# Mutating an antibody against a Tenacibaculum histidine kinase

The antibody Fv studied here covered a largely helical surface of a histidine kinase from Tenacibaculum, where aromatic and aliphatic side chains lay alongside lysines, histidines and glutamates.

Target sequence: MIQPNLTYIQKLANGDKDFEQQLLAVIQKEFPTEKTLYFNLLKEKKYNELAELIHKIKHKFTILGLEKETILASNFEKDIKEQNFNLQEKFETILNTISDFLTTI

Starting antibody: VH: QVQLVESGGGVVQPGRSLRLSCAASGFNLEYYDMHWVRQAPGKGLEWVAVIEFIDGDISYIESVKGRFTISRDNSKNTLYLQMNSLRVEDTAVYYCALDEFTVEYNKFNWGQGTLVTVSS VL: DVVMTQSPLSLAVTLGQPASISCRSTQSLRDVLGNYLLNWFQQRPGQSPRRLIYKASNRASGVPDRFSGSESGTDFTLKISRVEAEDVGLYYCMQDRQFPFTFGQGTKVEIK

Structure prediction before any mutation:
Amino acid sequence: MIQPNLTYIQKLANGDKDFEQQLLAVIQKEFPTEKTLYFNLLKEKKYNELAELIHKIKHKFTILGLEKETILASNFEKDIKEQNFNLQEKFETILNTISDFLTTI
Amino acid sequence: QVQLVESGGGVVQPGRSLRLSCAASGFNLEYYDMHWVRQAPGKGLEWVAVIEFIDGDISYIESVKGRFTISRDNSKNTLYLQMNSLRVEDTAVYYCALDEFTVEYNKFNWGQGTLVTVSS
Amino acid sequence: DVVMTQSPLSLAVTLGQPASISCRSTQSLRDVLGNYLLNWFQQRPGQSPRRLIYKASNRASGVPDRFSGSESGTDFTLKISRVEAEDVGLYYCMQDRQFPFTFGQGTKVEIK
Repeated sequence: MIQPNLTYIQKLANGDKDFEQQLLAVIQKEFPTEKTLYFNLLKEKKYNELAELIHKIKHKFTILGLEKETILASNFEKDIKEQNFNLQEKFETILNTISDFLTTI
Repeated sequence: QVQLVESGGGVVQPGRSLRLSCAASGFNLEYYDMHWVRQAPGKGLEWVAVIEFIDGDISYIESVKGRFTISRDNSKNTLYLQMNSLRVEDTAVYYCALDEFTVEYNKFNWGQGTLVTVSS
Repeated sequence: DVVMTQSPLSLAVTLGQPASISCRSTQSLRDVLGNYLLNWFQQRPGQSPRRLIYKASNRASGVPDRFSGSESGTDFTLKISRVEAEDVGLYYCMQDRQFPFTFGQGTKVEIK
């Protein structure tokens, strides 16, 4: 699994350190809440809301340089609507990898 | 700088076709939801279509379904709107716009628009 | 489709005075995270629109703090605390909760 990284954020910022810090702050604020809600919606079997949440989370995958994992998240989003959970373990591994990365910055 | 420049507007008769282009610079449009929004002369804004970031899911307003096709060419960093079977009601300034993940850049950015006039 | 209804459709304001624009939705605009997916756009004469407010109450980057947004249920309000000459133009609310995205009819703000 490729590690989360700041390459995409740095390209968007194009040398603007304030923008870079603002985007990181947004991700650090939002991601823990989104991860918690993911597990709650999964447990409650609220699959339409879960798919909506996965749609929002996958944008953070892209921002953190996880291009292949974004595709996996898009597929999982579609699978959830059909109650197909084959990608669940891989998706949750990515969530944990992001959580770990966010503690190092 | 982020820029969106629309082109391809003009005057056409009902039933004809036009293809609008939106050239993007300063960002990679592949990573954004890209939209078309129109404004009939002296009227309000009307959302027309989107092509979504990454998986390319597409949505339209009902009045253009089956007649308009949104697409993008990532190698040219360009968004398109193919408009077939044009009607007088399609007369408008057409804007392309991007929707950014965080919005802190004030990034529902709009192009300058291109005028489409459908009249006999 | 979600219908967005703006009022007033026209507003004449003395320079330096407050202005208030209302927008009402026929459906809830709350998303799974509890955000209200409602935007305010400004269109100055002869220009393309620009976003003022996103998620009902957040100012977009570079927007003066005299602009503010609020919500109560399905009712949304844009306020300008002190109208300036450059605030003349059209103002639109737009919901991005669900496709098709829909705009209010617009409010023309003028200086009297």

Antibody residues carry the prefix H: (heavy chain) or L: (light chain), and target residues carry none. Numbering is sequential along each chain, not by an antibody scheme. Nothing was measured in a laboratory: all structures and outcomes were computed.

Initially, CDR-H1 lay against Tyr8, Leu12 and Thr62, CDR-H2 around Lys58 and His59, and CDR-H3 against Phe19, Leu23, His59 and Lys60. The light chain covered the area around Glu52 and Lys56. Each variant was built on, and compared with, the best design so far.

## Variant 1

Mutating H:isoleucine 54 to leucine and H:aspartate 55 to tryptophan weakened predicted binding. H:Leu54 touched Ile71 instead of Thr70, while H:Trp55 lay against Ser74 and gave up the salt bridge to Lys58. The antibody also shifted, losing a hydrogen bond to His55. These losses may have outweighed removing a negative charge near Glu77. The starting design was kept.

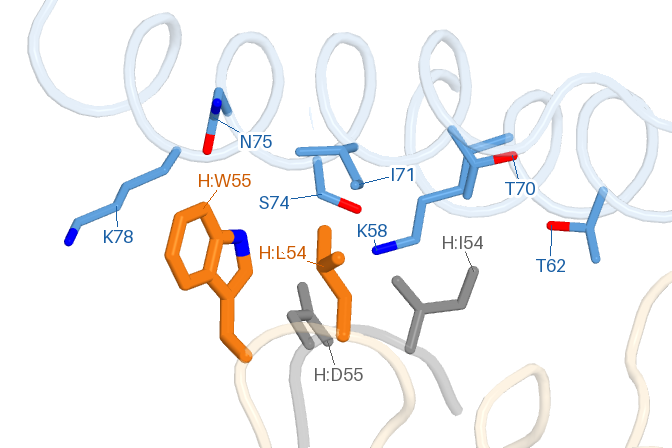
H:Leu54 and H:Trp55 near Lys58, Ile71 and Ser74, with old side chains gray, new ones orange and target residues blue. The close-ups each come from a single predicted structure, whose polar contacts are dashed; the discussion ignores those that don't recur across predictions.

## Variant 2

The pairing of H:tyrosine 32 to lysine with L:aspartate 31 to proline was strongly disfavored by the calculation. Previously, H:Tyr32 had touched Leu12 and L:Asp31 had formed a salt bridge with Lys56. The variant could not be placed reliably on the target, so no new contacts were available to explain the result.

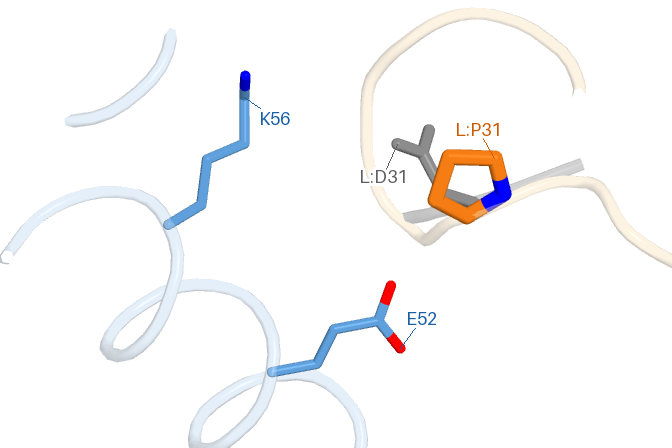
The mutation L:aspartate 31 to proline, with Glu52 and Lys56.

## Variant 3

With H:glutamate 100 to phenylalanine and H:threonine 102 to phenylalanine, the antibody was predicted to bind more tightly. The glutamate had made no lasting contact, and the threonine had reached only Leu23. In a shifted pose, H:Phe100 met Leu12, Phe19, Leu23 and Ile63, while H:Phe102 met Leu23, Val26, Lys60 and Ile63. Covering this mostly hydrophobic patch probably helped by shielding it from water. Both mutations were carried forward.

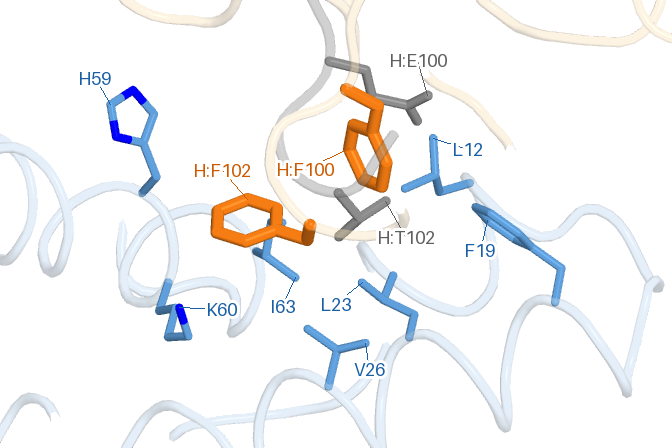
The new H:Phe100 and H:Phe102 among Leu12, Phe19, Leu23 and Ile63.

## Variant 4

Changing H:valine 103 to asparagine and H:glutamate 104 to valine was expected to enhance affinity. Neither original residue had engaged the target steadily, nor did H:Asn103. H:Val104, however, nestled against Phe19, Gln22, Leu23 and Val26. Wider nonpolar coverage was a plausible cause, although the mutations were not tested separately. Both joined the best design so far.

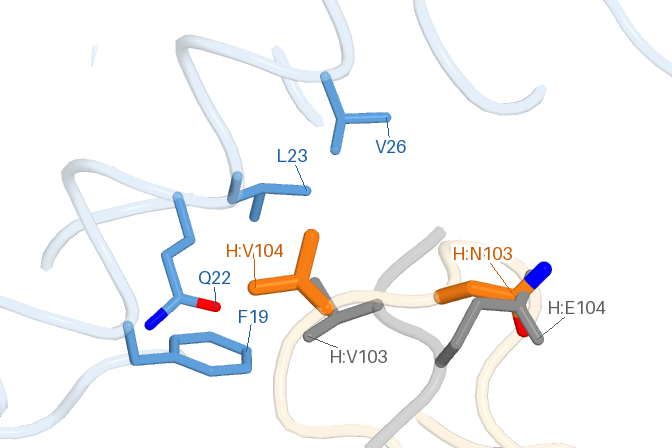
H:Asn103 and H:Val104 with Phe19, Gln22, Leu23 and Val26, the old antibody overlaid on the new pose.

## Variant 5

After H:phenylalanine 102 to tryptophan and L:valine 32 to tyrosine, predicted binding was much weaker. The tryptophan lost Leu23 and Ile63 and only grazed Glu30, His59 and Lys60. L:Val32 had fitted among Glu49, Glu52, Leu53 and Lys56, with a backbone hydrogen bond to Glu52, whereas the tyrosine reached only Leu37. Either replacement may have been too bulky.

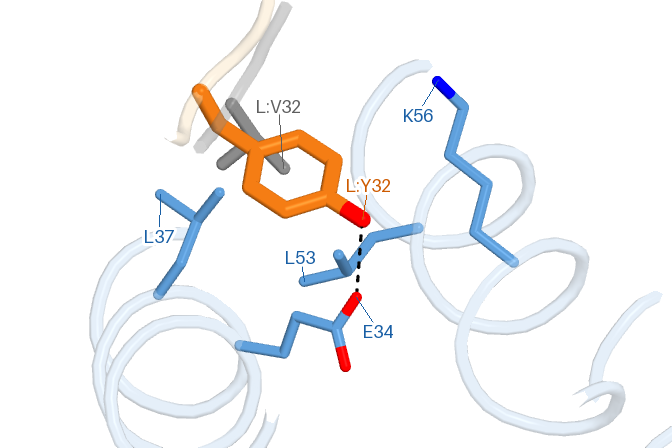
The new L:Tyr32 with Glu34, Leu37, Leu53 and Lys56, the old antibody overlaid on the new pose.

## Variant 6

The variant carrying H:phenylalanine 53 to histidine and H:phenylalanine 102 to isoleucine was predicted to bind more weakly. H:His53 gained a hydrogen bond to Tyr8 but left His59 and Thr62. H:Ile102 kept Leu23 and Ile63 and added Val26, yet lost His59 and Lys60. The new contacts apparently did not repay the lost packing.

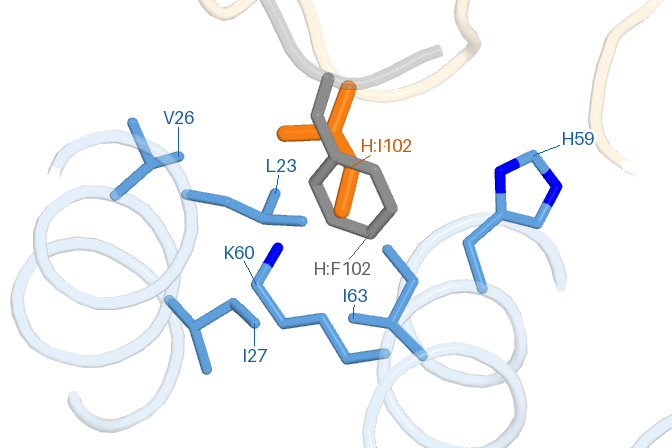
The new H:Ile102 with Leu23, Val26, His59, Lys60 and Ile63.

## Variant 7

Combining H:phenylalanine 102 to isoleucine with L:leucine 33 to aspartate was expected to reduce affinity sharply. The pose moved, and H:Ile102 touched only Leu23 and Val26. L:Leu33 had rested on Leu53 and Lys56; the aspartate formed a salt bridge with Lys56 but also sat near Glu34. Repulsion and lost nonpolar contact may have overwhelmed the new charge pair.

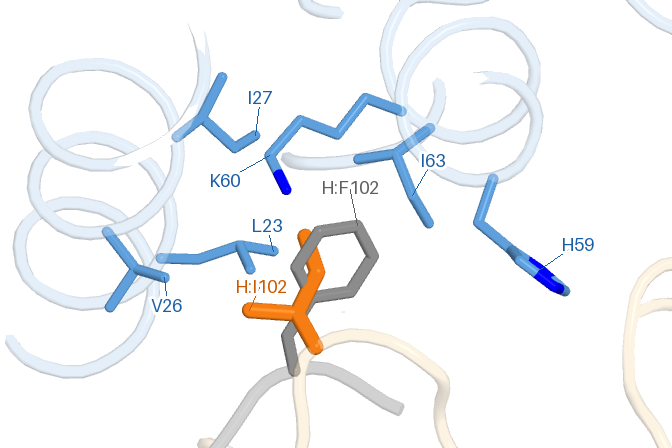
H:Ile102 in place of phenylalanine, shown with Leu23, Val26 and Ile63.

## Variant 8

Together, H:tyrosine 31 to asparagine and L:valine 32 to tyrosine made predicted binding far weaker. H:Asn31 kept Leu12 and exchanged packing against Tyr8 for a hydrogen bond. L:Tyr32 reached Leu37 but lost Leu53, Lys56 and the backbone hydrogen bond to Glu52. Neighboring L:Asp31 also lost its salt bridge, suggesting that the large ring disturbed the loop.

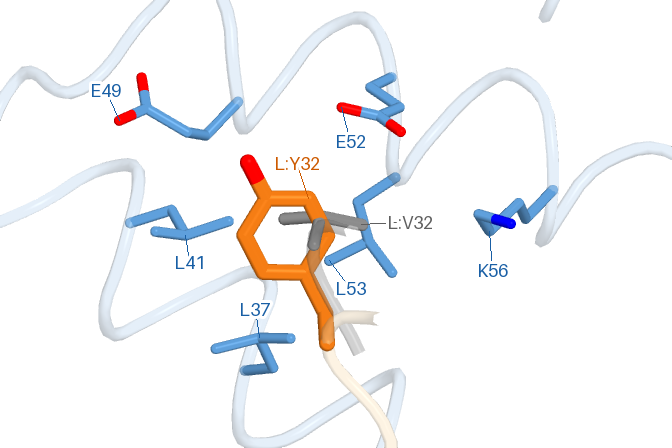
The new L:Tyr32 with Leu37, Glu49, Glu52, Leu53 and Lys56.

## Variant 9

The mutations H:aspartate 55 to histidine and L:valine 32 to arginine were heavily disfavored by the calculation. H:His55 preserved a hydrogen bond to Ser74 but not the salt bridge to Lys58. L:Arg32 paired with Glu49 while abandoning Glu52, Leu53 and Lys56. Matching one nearby charge seemed a poor substitute for the valine's close fit.

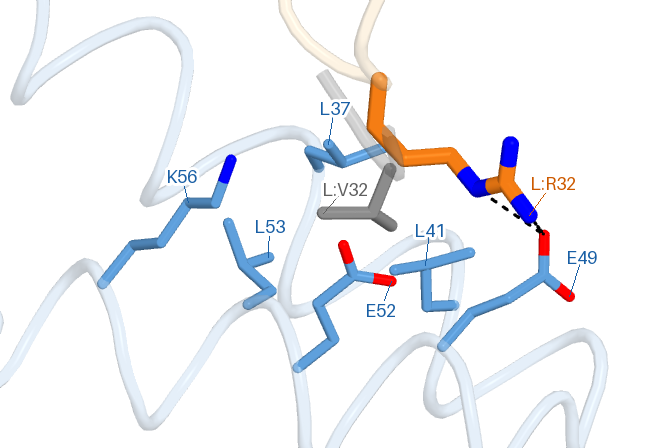
The new L:Arg32 with Glu49, Glu52, Leu53 and Lys56.

## Variant 10

Introducing H:isoleucine 54 to threonine and H:phenylalanine 100 to leucine lowered the expected affinity. H:Thr54 held His59 but released Lys58. H:Leu100 reached only Phe19, where the ring had also spanned Leu12 and Leu23. Leucine is hydrophobic too, so reach may have mattered here as well as nonpolar character.

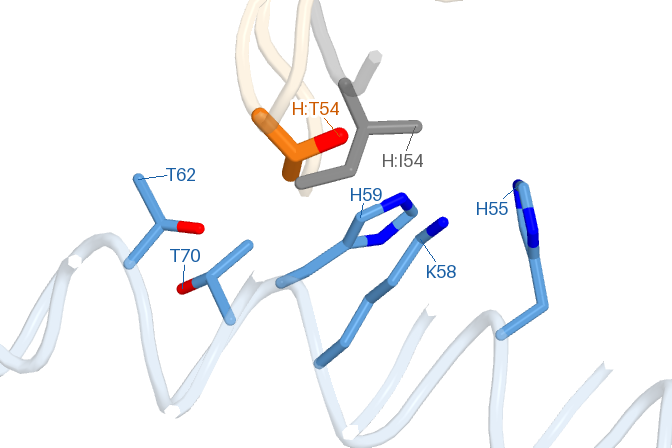
The new H:Thr54 with His55, Lys58, His59 and Thr62.

## Variant 11

With H:tyrosine 32 to phenylalanine and H:isoleucine 54 to asparagine, predicted binding was weaker. H:Phe32 touched Ile63 rather than Leu12. H:Asn54 left Lys58 and His59 and merely brushed Ile71 and Ser74, perhaps because a polar amide could not reproduce the isoleucine's packing.

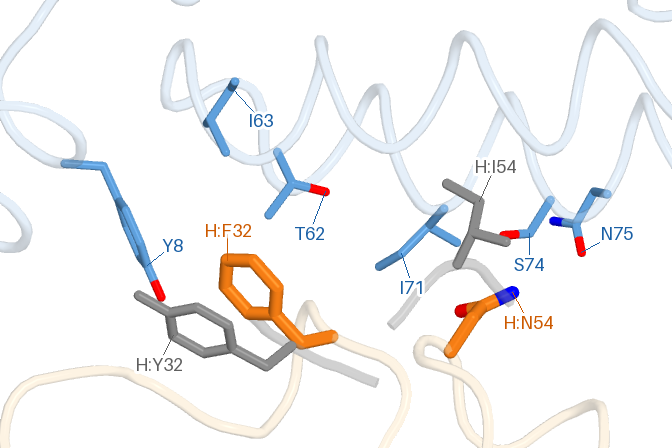
H:Phe32 and H:Asn54 with Ile63, Ile71 and Ser74, the old antibody overlaid on the new pose.

## Variant 12

Mutating H:phenylalanine 101 to histidine and H:phenylalanine 102 to tyrosine was disfavored by the calculation. H:His101 retained His59 but lost Lys56, and H:Tyr102 traded His59 for Val26. Elsewhere, H:Phe53 parted from Tyr8. Both new rings were more polar and possibly costlier to bury, though the modest contact changes did not settle the cause.

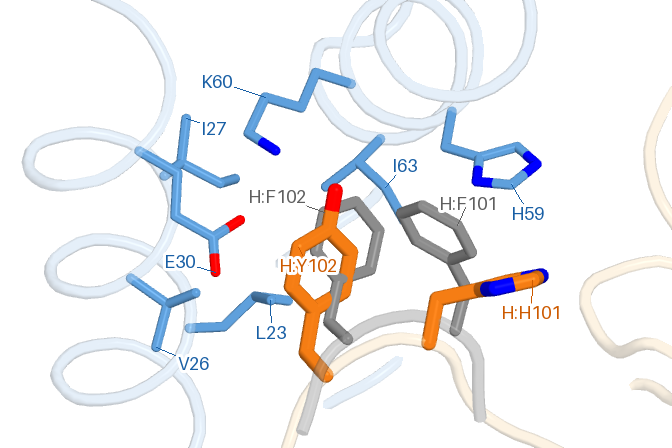
The new H:His101 and H:Tyr102 with Leu23, Val26, His59 and Lys60.

## Variant 13

An antibody bearing H:phenylalanine 101 to glutamate and L:valine 32 to phenylalanine was predicted to bind much more weakly. H:Glu101 gained a salt bridge to Lys56 and a hydrogen bond to His59, but L:Asp31 lost its own bridge to that lysine. L:Phe32 gave up Glu49, Lys56 and the backbone hydrogen bond. In effect, Lys56 changed partners while the light chain lost contacts.

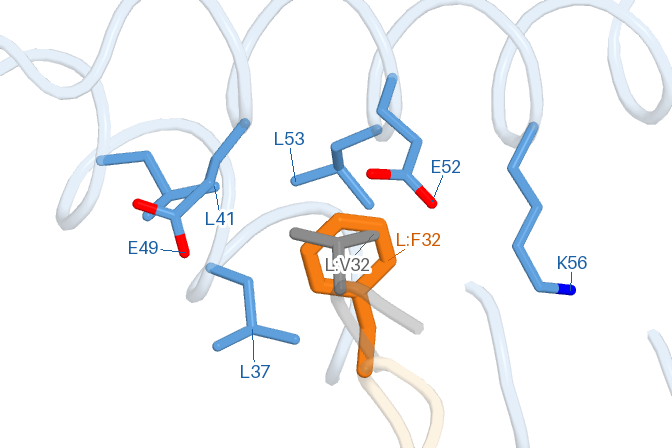
The new L:Phe32 with Glu49, Glu52, Leu53 and Lys56.

## Variant 14

Changing H:tyrosine 32 to isoleucine and L:leucine 33 to tyrosine was expected to reduce affinity greatly. H:Ile32 lost Leu12 and scarcely reached Tyr8. L:Tyr33 kept the leucine's partners, adding Leu37 and a hydrogen bond to Glu34. Meanwhile, CDR-H3 lost contacts with Phe19, Lys56 and Lys60, so the local gain was probably outweighed elsewhere.

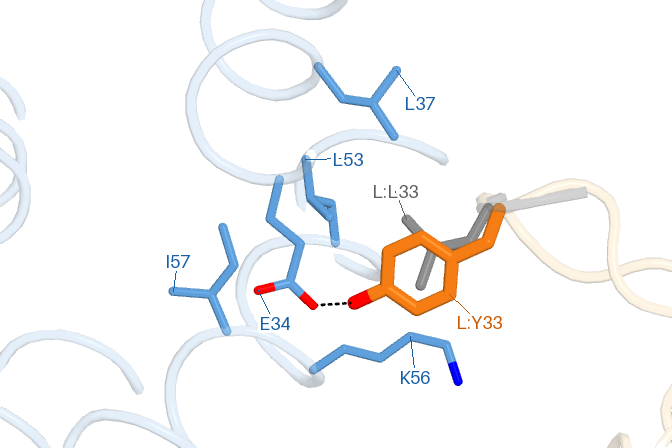
The new L:Tyr33 with Glu34, Leu37, Leu53 and Lys56.

## Variant 15

Following H:tyrosine 105 to tryptophan and L:aspartate 31 to asparagine, predicted binding fell steeply. The tryptophan, like the tyrosine, touched only Phe19. Neutral L:Asn31 removed a like charge near Glu52 but forfeited the salt bridge to Lys56, and L:Val32 lost that lysine too. The attraction may have been worth more than the repulsion cost.

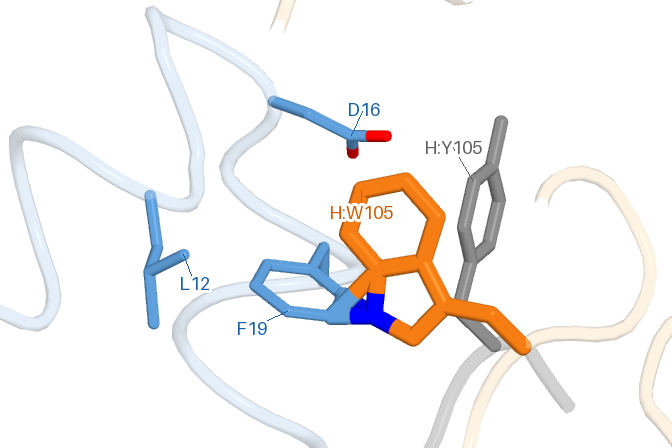
The new H:Trp105 with Leu12, Asp16 and Phe19.

## Variant 16

The combination of H:phenylalanine 100 to arginine and H:phenylalanine 102 to tyrosine was strongly disfavored by the calculation. H:Arg100 found no stable partner, giving up Leu12, Phe19 and Leu23. H:Tyr102 lost His59 but formed a hydrogen bond to Lys60. The charged arginine was probably ill suited to the hydrophobic patch.

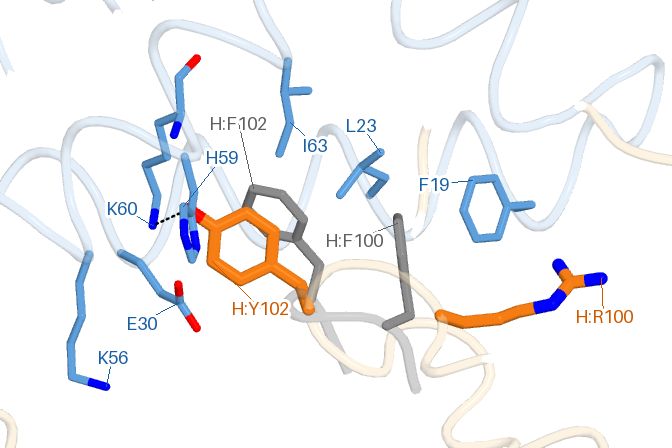
The new H:Arg100 and H:Tyr102 with Phe19, Leu23, Lys60 and Ile63.

## Variant 17

Mutating L:aspartate 31 to asparagine and L:arginine 97 to glycine left predicted binding far weaker. Their respective salt bridges, to Lys56 and Glu52, both vanished. L:Asn31 only skimmed Glu52, and L:Gly97 made no lasting contact, suggesting that this part of the target favored complementary charges.

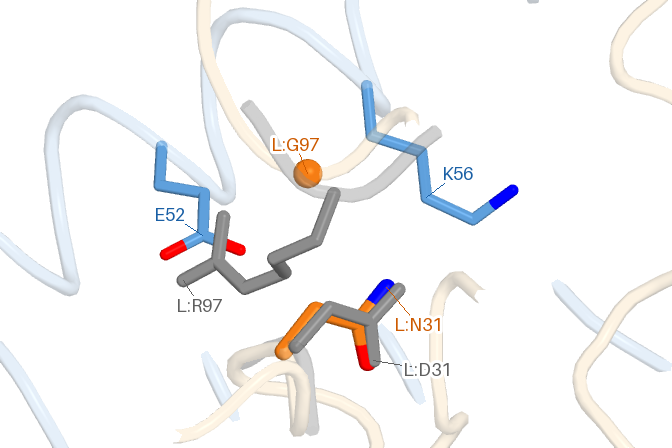
The new L:Asn31 and L:Gly97 with Glu52 and Lys56.

## The final design

Variant 4 was the best overall, with predicted binding far stronger than at the start. It carried four new residues, all in CDR-H3: H:Phe100, H:Phe102, H:Asn103 and H:Val104.

Final sequence: VH: QVQLVESGGGVVQPGRSLRLSCAASGFNLEYYDMHWVRQAPGKGLEWVAVIEFIDGDISYIESVKGRFTISRDNSKNTLYLQMNSLRVEDTAVYYCALDFFFNVYNKFNWGQGTLVTVSS VL: DVVMTQSPLSLAVTLGQPASISCRSTQSLRDVLGNYLLNWFQQRPGQSPRRLIYKASNRASGVPDRFSGSESGTDFTLKISRVEAEDVGLYYCMQDRQFPFTFGQGTKVEIK

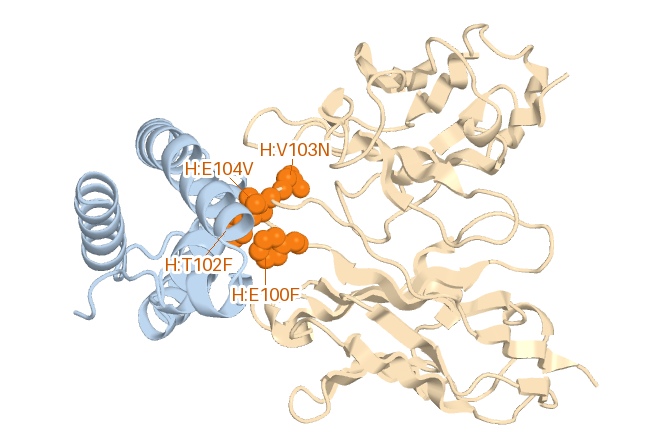
The final complex, with the target pale blue, the antibody pale orange and the mutated side chains as orange spheres.

## What this target wants from a binder

Because mutations came in pairs, preferences at single positions remained inferences. The predictions favored nonpolar coverage of Leu12, Phe19, Leu23, Val26 and Ile63, supplied by H:Phe100, H:Phe102 and H:Val104. They also favored retaining H:Tyr32 against Leu12, and the hydrophobic H:Phe53, H:Ile54 and H:Phe101 around His59.

On the charged surface, the favored design paired H:Asp55 with Lys58, L:Asp31 with Lys56 and L:Arg97 with Glu52, while compact L:Val32 and aliphatic L:Leu33 rested on Leu53 and Lys56.

The calculation disfavored variants that broke those salt bridges, enlarged L:Val32, or replaced the CDR-H3 phenylalanines with smaller, bulkier or more polar residues, even when new hydrogen bonds or salt bridges appeared.